# Substitutions in an antibody against bacterial glutaredoxin

The target is a bacterial glutaredoxin: MDVNERIKAVLAEHPIVLFMKGTPEFPMCGFSSRAAQALNESHAQFHAVNVLADPEIRAALPHYANWPTFPQLFIQGELIGGCDIVEDLKASGELARMAADVAGASHA

The starting antibody Fv, numbered sequentially along each chain: VH: QVQLVQSGAEVKKPGASVKVSCKAFGYTFTSSAIHWVRQAPGQGLEWVGWIRLYRDKTNYAQKFQGRVTMTRDTSISTAYMELSRLRSDDTAVYYCARSDRPYIAPRYMDYWGQGTMVTVSS VL: DIQMTQSPSSVSASVGDRVTIACRASQSVLKNLNWYQQRPGKAPQLLIYAADKLQSGVPSRFSGSGSGTDFTLTINSLQPEDFATYYCQQGLHDPLTFGGGTKLEIK

The two are predicted to dock like this:
Amino acid sequence: MDVNERIKAVLAEHPIVLFMKGTPEFPMCGFSSRAAQALNESHAQFHAVNVLADPEIRAALPHYANWPTFPQLFIQGELIGGCDIVEDLKASGELARMAADVAGASHA
Amino acid sequence: QVQLVQSGAEVKKPGASVKVSCKAFGYTFTSSAIHWVRQAPGQGLEWVGWIRLYRDKTNYAQKFQGRVTMTRDTSISTAYMELSRLRSDDTAVYYCARSDRPYIAPRYMDYWGQGTMVTVSS
Amino acid sequence: DIQMTQSPSSVSASVGDRVTIACRASQSVLKNLNWYQQRPGKAPQLLIYAADKLQSGVPSRFSGSGSGTDFTLTINSLQPEDFATYYCQQGLHDPLTFGGGTKLEIK
């Protein structure tokens, strides 16, 4: 399967996706750790993709998303931002509201 | 309809300050950012900075650091830009503009206010 | 800072003509390049975002292309309302920066 199709499939299957270095339980980069923690503290249900375990996604995602760095948070298939933006959204309470809105939409 | 409405024209003396307002209509104010862009008479567009509206986080172009302050009042969906120690070369039309989703790349300004002329003269 | 260079600075053309405007970034911005139209005395309006995507309500005679450092705005079959100044803008790195503008005048 083409790597862009694989990325689209992950985004279609999960309302909230974090592409990160490592896993939420064992992050391998400080920026990825902070983004995962912000999601956890906002009580967001999310799917993590460890790009260190998937070199094709790691190489392709910057062009797919038109954003050059990791982590990358997607909500309903749209790029929301990287670490600094995710932390800003958490601090304002907006990340929790966005996550709740996705859950309230009944996964349609 | 998304609309940004700015305060009226201002005439100021050198050394004064000006505060321009930008009231947003037709969308969820706190889910966006506001950029401020200025245009001197007969000149091109110059980015002044942005404000993310949920937490009052800002970033300013280096040439305005220390003279510009961007704020917002979420209760009335209004953003503000204050420029202090005005000089004659600050004479320009000042625009506010919305980033549709400030957290989603690419960053673009999809709706613009009508502009506020600020004239600085002795 | 990423410098944006537009060319030409002005162009004269007739209704019905095809016009191409170039924009170059001093370093790659991927497809984070936007185009704005500014009619005299009016605020700028977004035409193209992400290098090649038309903003809602923009006529299909406008198109954008490019990636990395080199970008092009093309206007097919110019209409009287298209005589304006056009700006490119990169949206990847702060400070956000604009090209110097291209004034499109009636011949």

All structures and binding effects here are computed rather than measured, and may be mistaken.

## Design 1

Q: What is the expected outcome of leucine in place of both heavy Tyr103, which rests against target Ile80 and Ile85, and heavy Pro106, which grazes target Asn66?

A: Probably diminished binding, so the start remains the incumbent. No reliable binding arrangement emerges. Lost aromatic bulk or loop rigidity could be responsible.

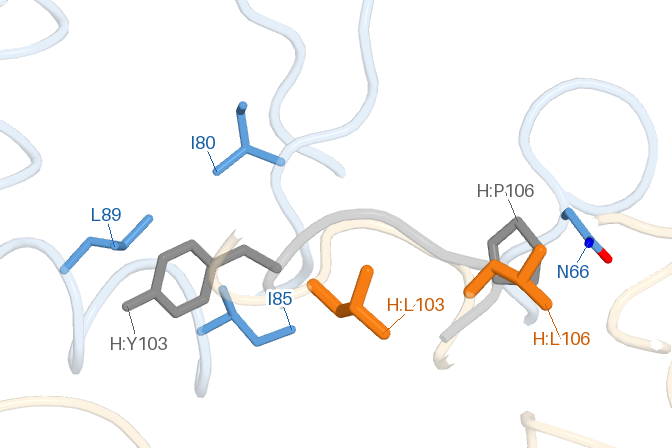
Leucines (orange) in place of heavy Tyr103 and Pro106 (gray), with target Asn66, Ile80 and Ile85 (blue). In every panel, a dashed line is a polar contact in that particular model; some don't hold up in repeat predictions, and the text doesn't count them.

## Design 2

Q: This design has isoleucine in place of heavy Tyr54, lysine of heavy Arg101, phenylalanine of heavy Ile104 and valine of light Leu30. Tyr54 touches target Ser92, Ile104 target Leu79 and Ile80, and Leu30 target Asn66; Arg101 has no steady partner. Does binding get worse or better?

A: Worse, most likely. The antibody's placement becomes uncertain, and no single substitution can be blamed.

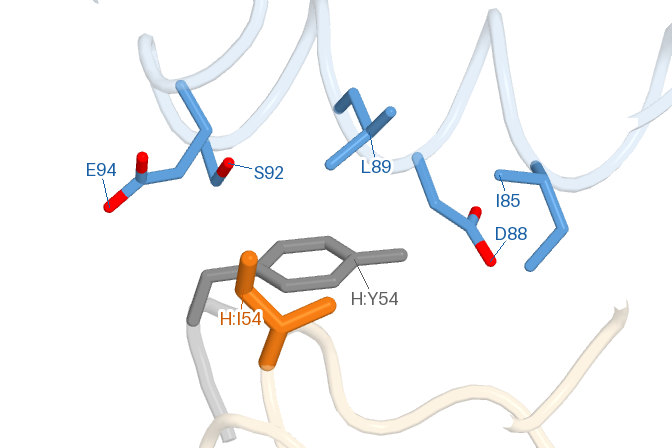
Isoleucine in place of heavy Tyr54, with target Leu89 and Ser92.

## Design 3

Q: Heavy Arg55 forms a salt bridge with target Asp88, and heavy Ala105 touches target Trp67. With serine in place of Arg55 and proline of Ala105, is this a poorer binder?

A: No, it is predicted to bind better and becomes the incumbent. Ser55 hydrogen-bonds to Asp88, while Pro105 and now light Leu30 lie against Trp67. Proline may stiffen its loop, though either substitution could explain the gain.

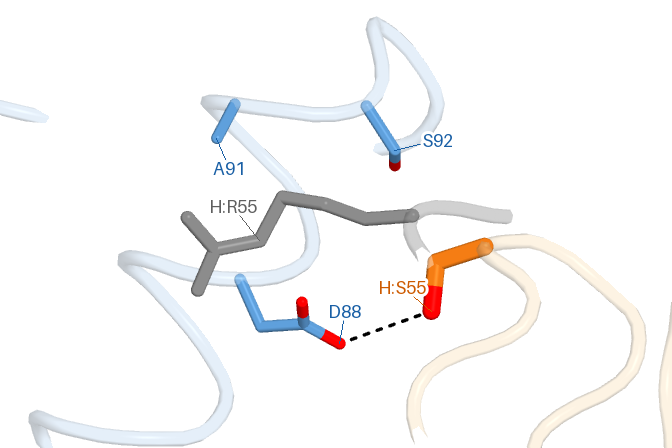
Serine in place of heavy Arg55, with target Asp88.

## Design 4

Q: Is methionine in place of heavy Tyr103, which touches target Ile80, an improvement?

A: No, predicted binding is on par, and tyrosine stays. Met103 meets target Ile85, while heavy Arg52 and Lys57 gain salt bridges to target Asp84. These contacts may offset losing the ring.

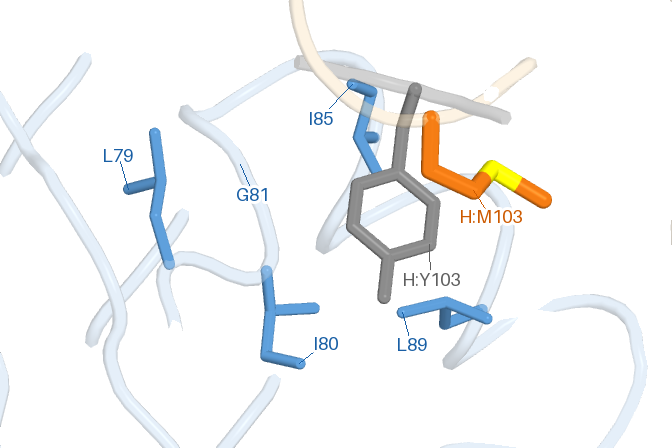
Methionine in place of heavy Tyr103, with target Ile80 and Ile85.

## Design 5

Q: Take isoleucine in place of heavy Tyr54, tyrosine of heavy Ser55, asparagine of heavy Arg101 and phenylalanine of light Leu92. In the incumbent their respective target partners are Leu89 and Glu94; Asp88; Glu78; and Trp67 and Pro68. Does binding improve?

A: No, predicted binding declines sharply, with no convincing fit. Crowding by the new rings, or losing the Glu78 salt bridge, may contribute.

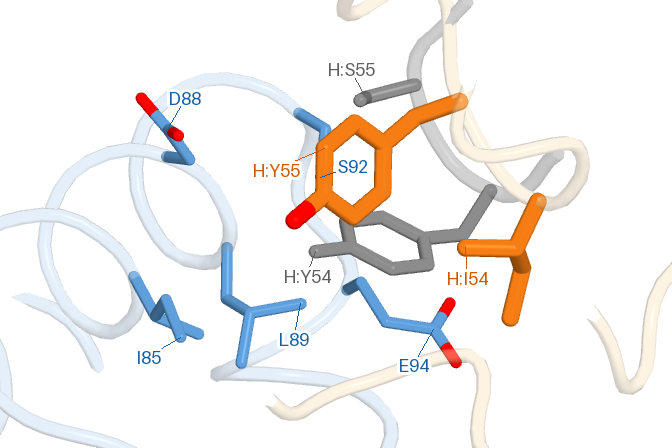
Isoleucine and tyrosine in place of heavy Tyr54 and Ser55, with target Asp88 and Leu89.

## Design 6

Q: Heavy Arg52 and Arg101 form salt bridges with target Asp88 and Glu78, respectively. Is tyrosine in place of Arg52, with glycine in place of Arg101, an upgrade?

A: No, it is a large predicted downgrade, and the complex is poorly defined. Removing positive charges that face acidic residues is a plausible cause.

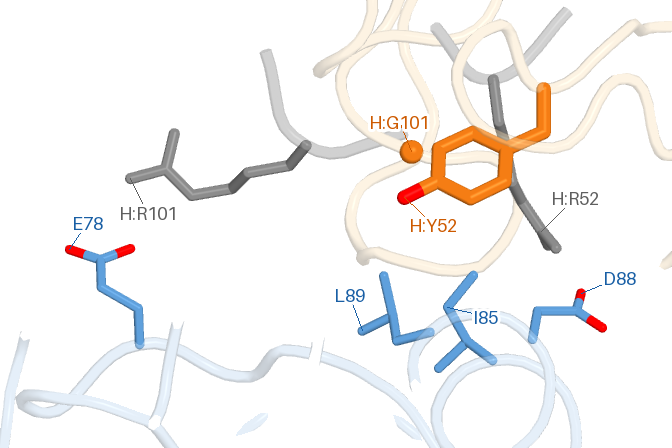
Tyrosine and glycine in place of heavy Arg52 and Arg101, with target Glu78 and Asp88.

## Design 7

Q: Heavy Ile104 now only brushes target Leu79 and Ile80; light Leu92 contacts target Trp67 and Pro68. What is expected with serine in place of Ile104 and isoleucine of Leu92?

A: Probably improved binding, and both carry forward. Ser104 hydrogen-bonds to Leu79's backbone, Ile92 keeps leucine's partners, and heavy Arg52 gains a salt bridge to target Asp84. A small hydroxyl may suit this strand's backbone, but its effect is not isolated.

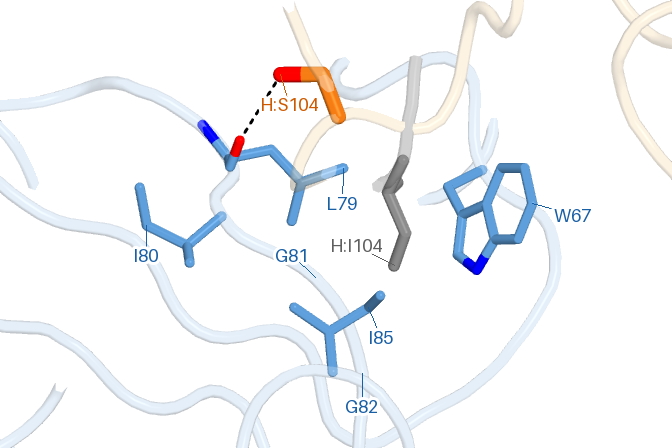
Serine in place of heavy Ile104, with target Leu79 and Ile80.

## Design 8

Q: Consider histidine in place of heavy Arg52, tyrosine of heavy Arg107, leucine of light Asn32 and serine of light Ala50. Arg52 pairs with target Asp84 and Asp88, Arg107 skims target Trp67, and Asn32 hydrogen-bonds to target Asn66, which Ala50 grazes. Is binding worse or better?

A: Much worse, most likely, with no dependable placement. Mostly neutral histidine and nonpolar leucine probably cannot sustain the polar contacts.

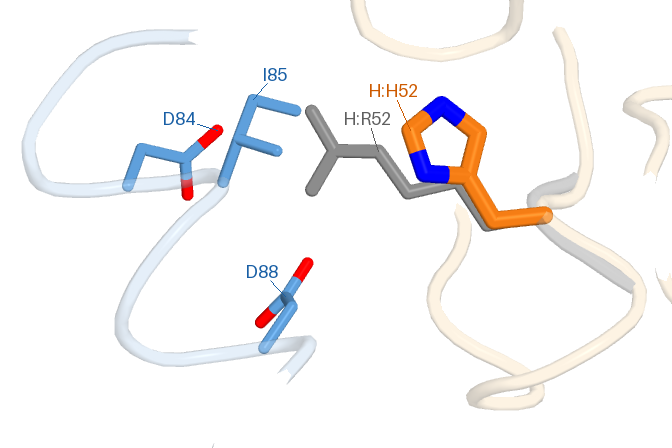
Histidine in place of heavy Arg52, overlaid on the earlier pose, with target Asp84 and Asp88.

## Design 9

Q: Heavy Lys57 touches target Asp88, and light Lys31 makes a backbone hydrogen bond to target Asn66. Does histidine in place of Lys57, with tyrosine in place of Lys31, make a poorer binder?

A: Yes, far poorer in prediction, and its orientation is unresolved. Both substitutions remove positive charge, which may matter near Asp88.

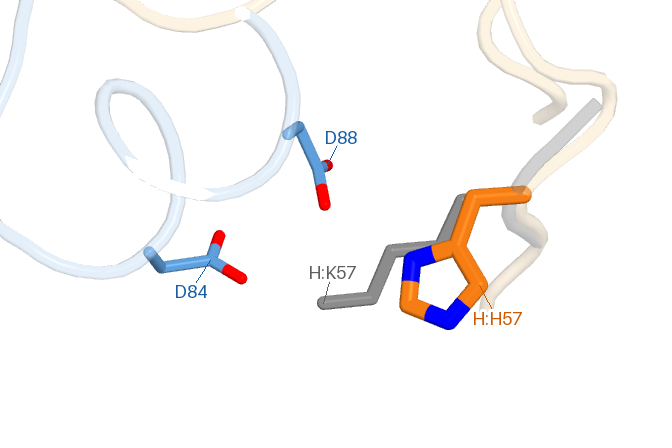
Histidine in place of heavy Lys57, overlaid on the earlier pose, with target Asp84 and Asp88.

## Design 10

Q: The heavy chain takes lysine in place of Asp100, leucine of Arg101, alanine of Pro105 and tyrosine of Pro106. Asp100 lacks a steady partner, Arg101 pairs with target Glu78, Pro105 contacts target Trp67 and Leu79, and Pro106 grazes target Asn66. Is this an improvement?

A: No, it is a predicted step backward. Lys100 and Leu101 make no lasting contact, Ala105 keeps only Trp67, and Tyr106 brushes target Ala65. Heavy Arg52 gains target Ile85, but heavy Tyr103 loses target Leu89 and heavy Ser104 its hydrogen bond. The loop probably sits less snugly.

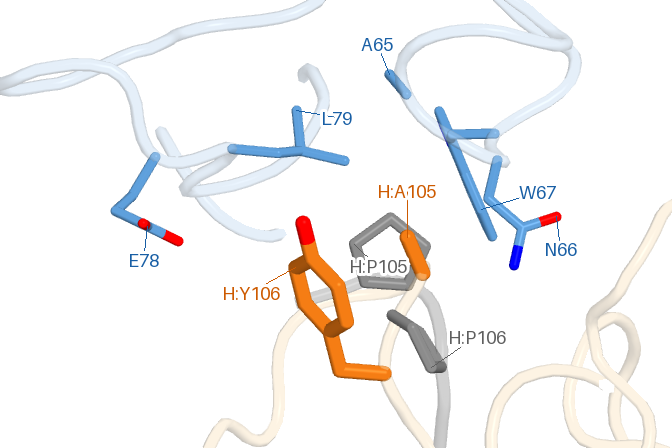
Alanine and tyrosine in place of heavy Pro105 and Pro106, with target Ala65, Trp67 and Leu79.

## Design 11

Q: Take tyrosine in place of heavy Arg101, aspartate of heavy Ser104, arginine of heavy Pro105 and leucine of light Asn32. Their respective target partners are Glu78; Leu79's backbone; Trp67 and Leu79; and Asn66. Does binding improve?

A: No, computed binding falls steeply, leaving no trustworthy arrangement. New charges beside hydrophobic residues and lost polar contacts are both possible causes.

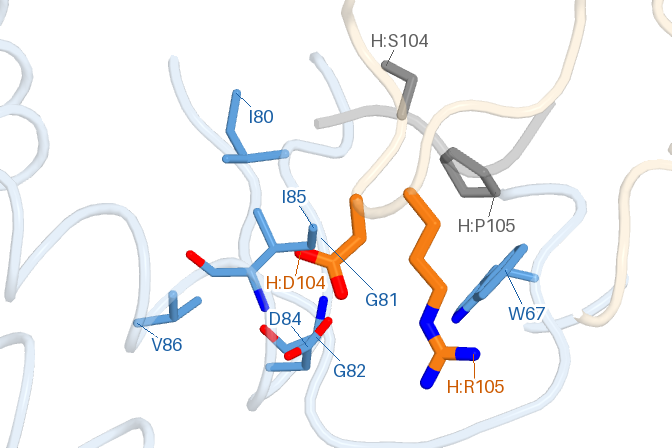
Aspartate and arginine in place of heavy Ser104 and Pro105, overlaid on the earlier pose, with target Trp67 and Ile80.

## Design 12

Q: The heavy chain takes threonine in place of Ala33, isoleucine of Tyr54, arginine of Lys57 and tyrosine of Pro106. Ala33 lacks a steady partner, Tyr54 touches target Asp88 and Leu89, Lys57 touches Asp88, and Pro106 grazes target Asn66. Is this an upgrade?

A: Yes, a large predicted upgrade, and the new incumbent. Arg57 meets target Asp84 and forms a salt bridge with Asp88. Tyr106 hydrogen-bonds to target Ala65's backbone and lies against target Asn66, Trp67 and Leu79. Ile54 touches target Ser92, while Thr33 stays unengaged. These contacts apparently outweigh losing heavy Ser104's hydrogen bond and heavy Tyr103's contact with target Ile80. Ile54 and Tyr106 also occur in earlier setbacks, so the combination probably matters.

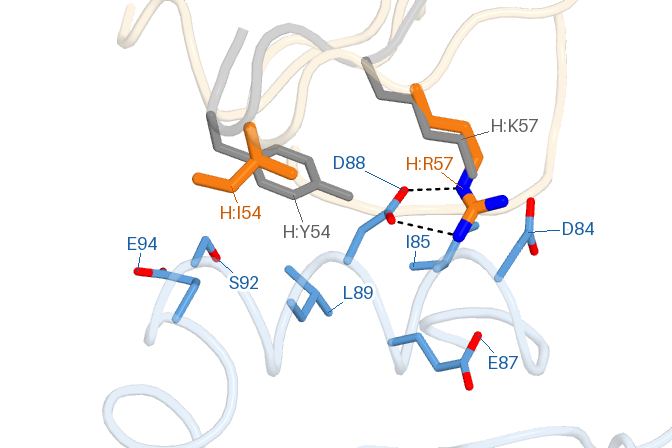
Isoleucine and arginine in place of heavy Tyr54 and Lys57, with target Asp84, Asp88 and Ser92.

## Design 13

Q: What is the expected outcome of isoleucine in place of heavy Tyr108, which has no steady target contact?

A: Probably improved binding, and the substitution is kept. Ile108 also lacks a partner, and heavy Arg57 loses its contact with target Asp84. The contacts do not explain this gain.

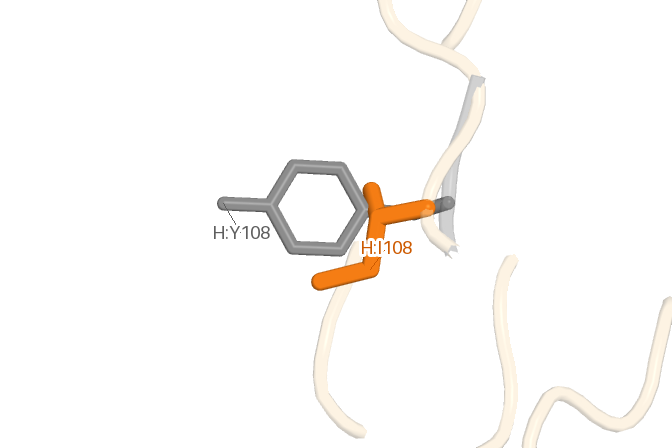
Isoleucine in place of heavy Tyr108, with no target residue near enough to draw.

## Design 14

Q: Heavy Arg57 pairs with target Asp88, and heavy Pro105 covers target Trp67, Leu79 and Gly81. Is binding worse or better with lysine in place of Arg57 and alanine of Pro105?

A: Far worse, most likely. Lys57 touches Asp88 without a salt bridge. Ala105 keeps Trp67 and gains a backbone hydrogen bond with target Ile80, but loses Leu79 and Gly81. Arginine's broad charged group, proline's ring, or both seem important.

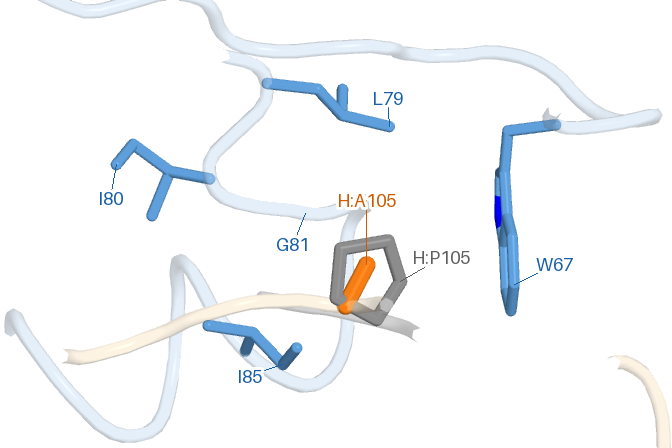
Alanine in place of heavy Pro105, with target Trp67, Leu79 and Ile80.

## Design 15

Q: Heavy Arg52 bridges target Asp84 and Asp88 and touches target Ile85. Does methionine in its place make a poorer binder?

A: Yes, predicted binding is poorer. Met52 still touches Ile85 and Asp88 but forms no salt bridges. Heavy Arg57 picks up Asp84, while heavy Arg101 loses target Glu78. Charge at heavy position 52 appears to add something that packing alone cannot.

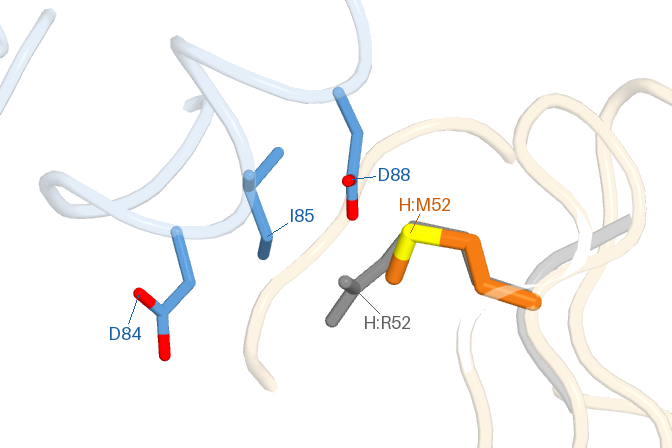
Methionine in place of heavy Arg52, with target Asp84, Ile85 and Asp88.

## Design 16

Q: Heavy Ser55 hydrogen-bonds to target Asp88, and light Asn32 to target Asn66. Does binding improve with arginine in place of Ser55 and aspartate of Asn32?

A: No, predicted binding drops greatly, and no clear complex emerges. Aspartate cannot donate hydrogen bonds as asparagine does, and arginine may crowd its neighbours.

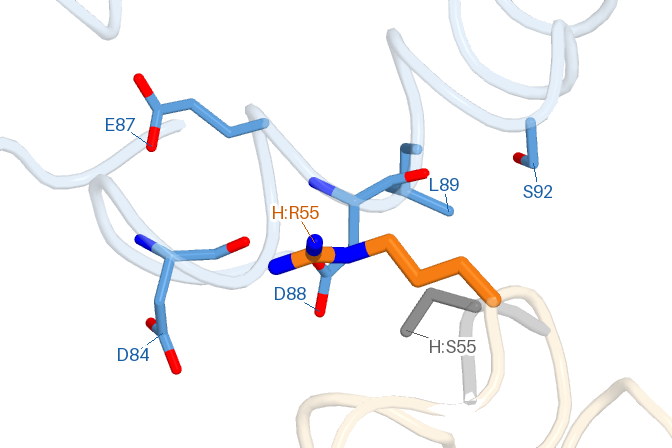
Arginine in place of heavy Ser55, overlaid on the earlier pose, with target Asp88.

## What this target wants

Design 13 is the best overall, predicted to bind far better than the start: VH: QVQLVQSGAEVKKPGASVKVSCKAFGYTFTSSTIHWVRQAPGQGLEWVGWIRLISDRTNYAQKFQGRVTMTRDTSISTAYMELSRLRSDDTAVYYCARSDRPYSPYRIMDYWGQGTMVTVSS VL: DIQMTQSPSSVSASVGDRVTIACRASQSVLKNLNWYQQRPGKAPQLLIYAADKLQSGVPSRFSGSGSGTDFTLTINSLQPEDFATYYCQQGIHDPLTFGGGTKLEIK

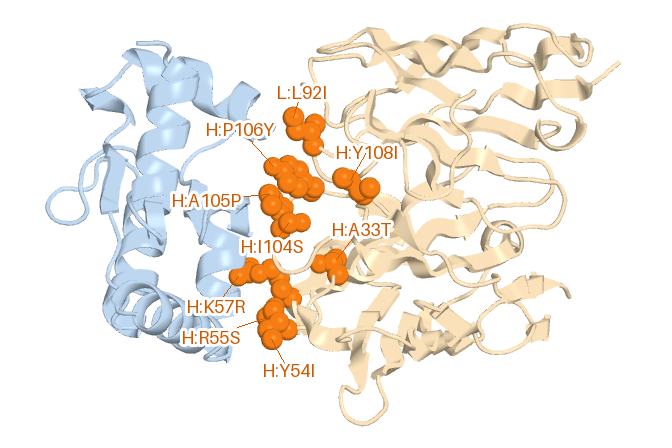
The final complex, with the target pale blue, the binder pale orange and changed side chains as orange spheres.

This design retains heavy Thr33, Ile54, Ser55, Arg57, Ser104, Pro105, Tyr106 and Ile108, plus light Ile92.

The predictions favor arginines at heavy 52 and 57 against the target helix bearing Asp84 and Asp88, with a small hydroxyl at heavy 55. Heavy Arg101 complements target Glu78, and heavy 103 suits tyrosine, which finally meets target Leu89, Glu94 and Met98, though methionine is tolerated earlier.

Around target Asn66 and Trp67, they favor proline at heavy 105 beside tyrosine at 106, an amide at light 32, and aliphatic side chains at light 30 and 92 reaching target Pro68.

They disfavor neutralizing heavy Arg52. Less certainly, since these substitutions come in groups, they also disfavor removing positive charge at heavy 57 or 101, replacing light Asn32, and putting charges at heavy 104 and 105.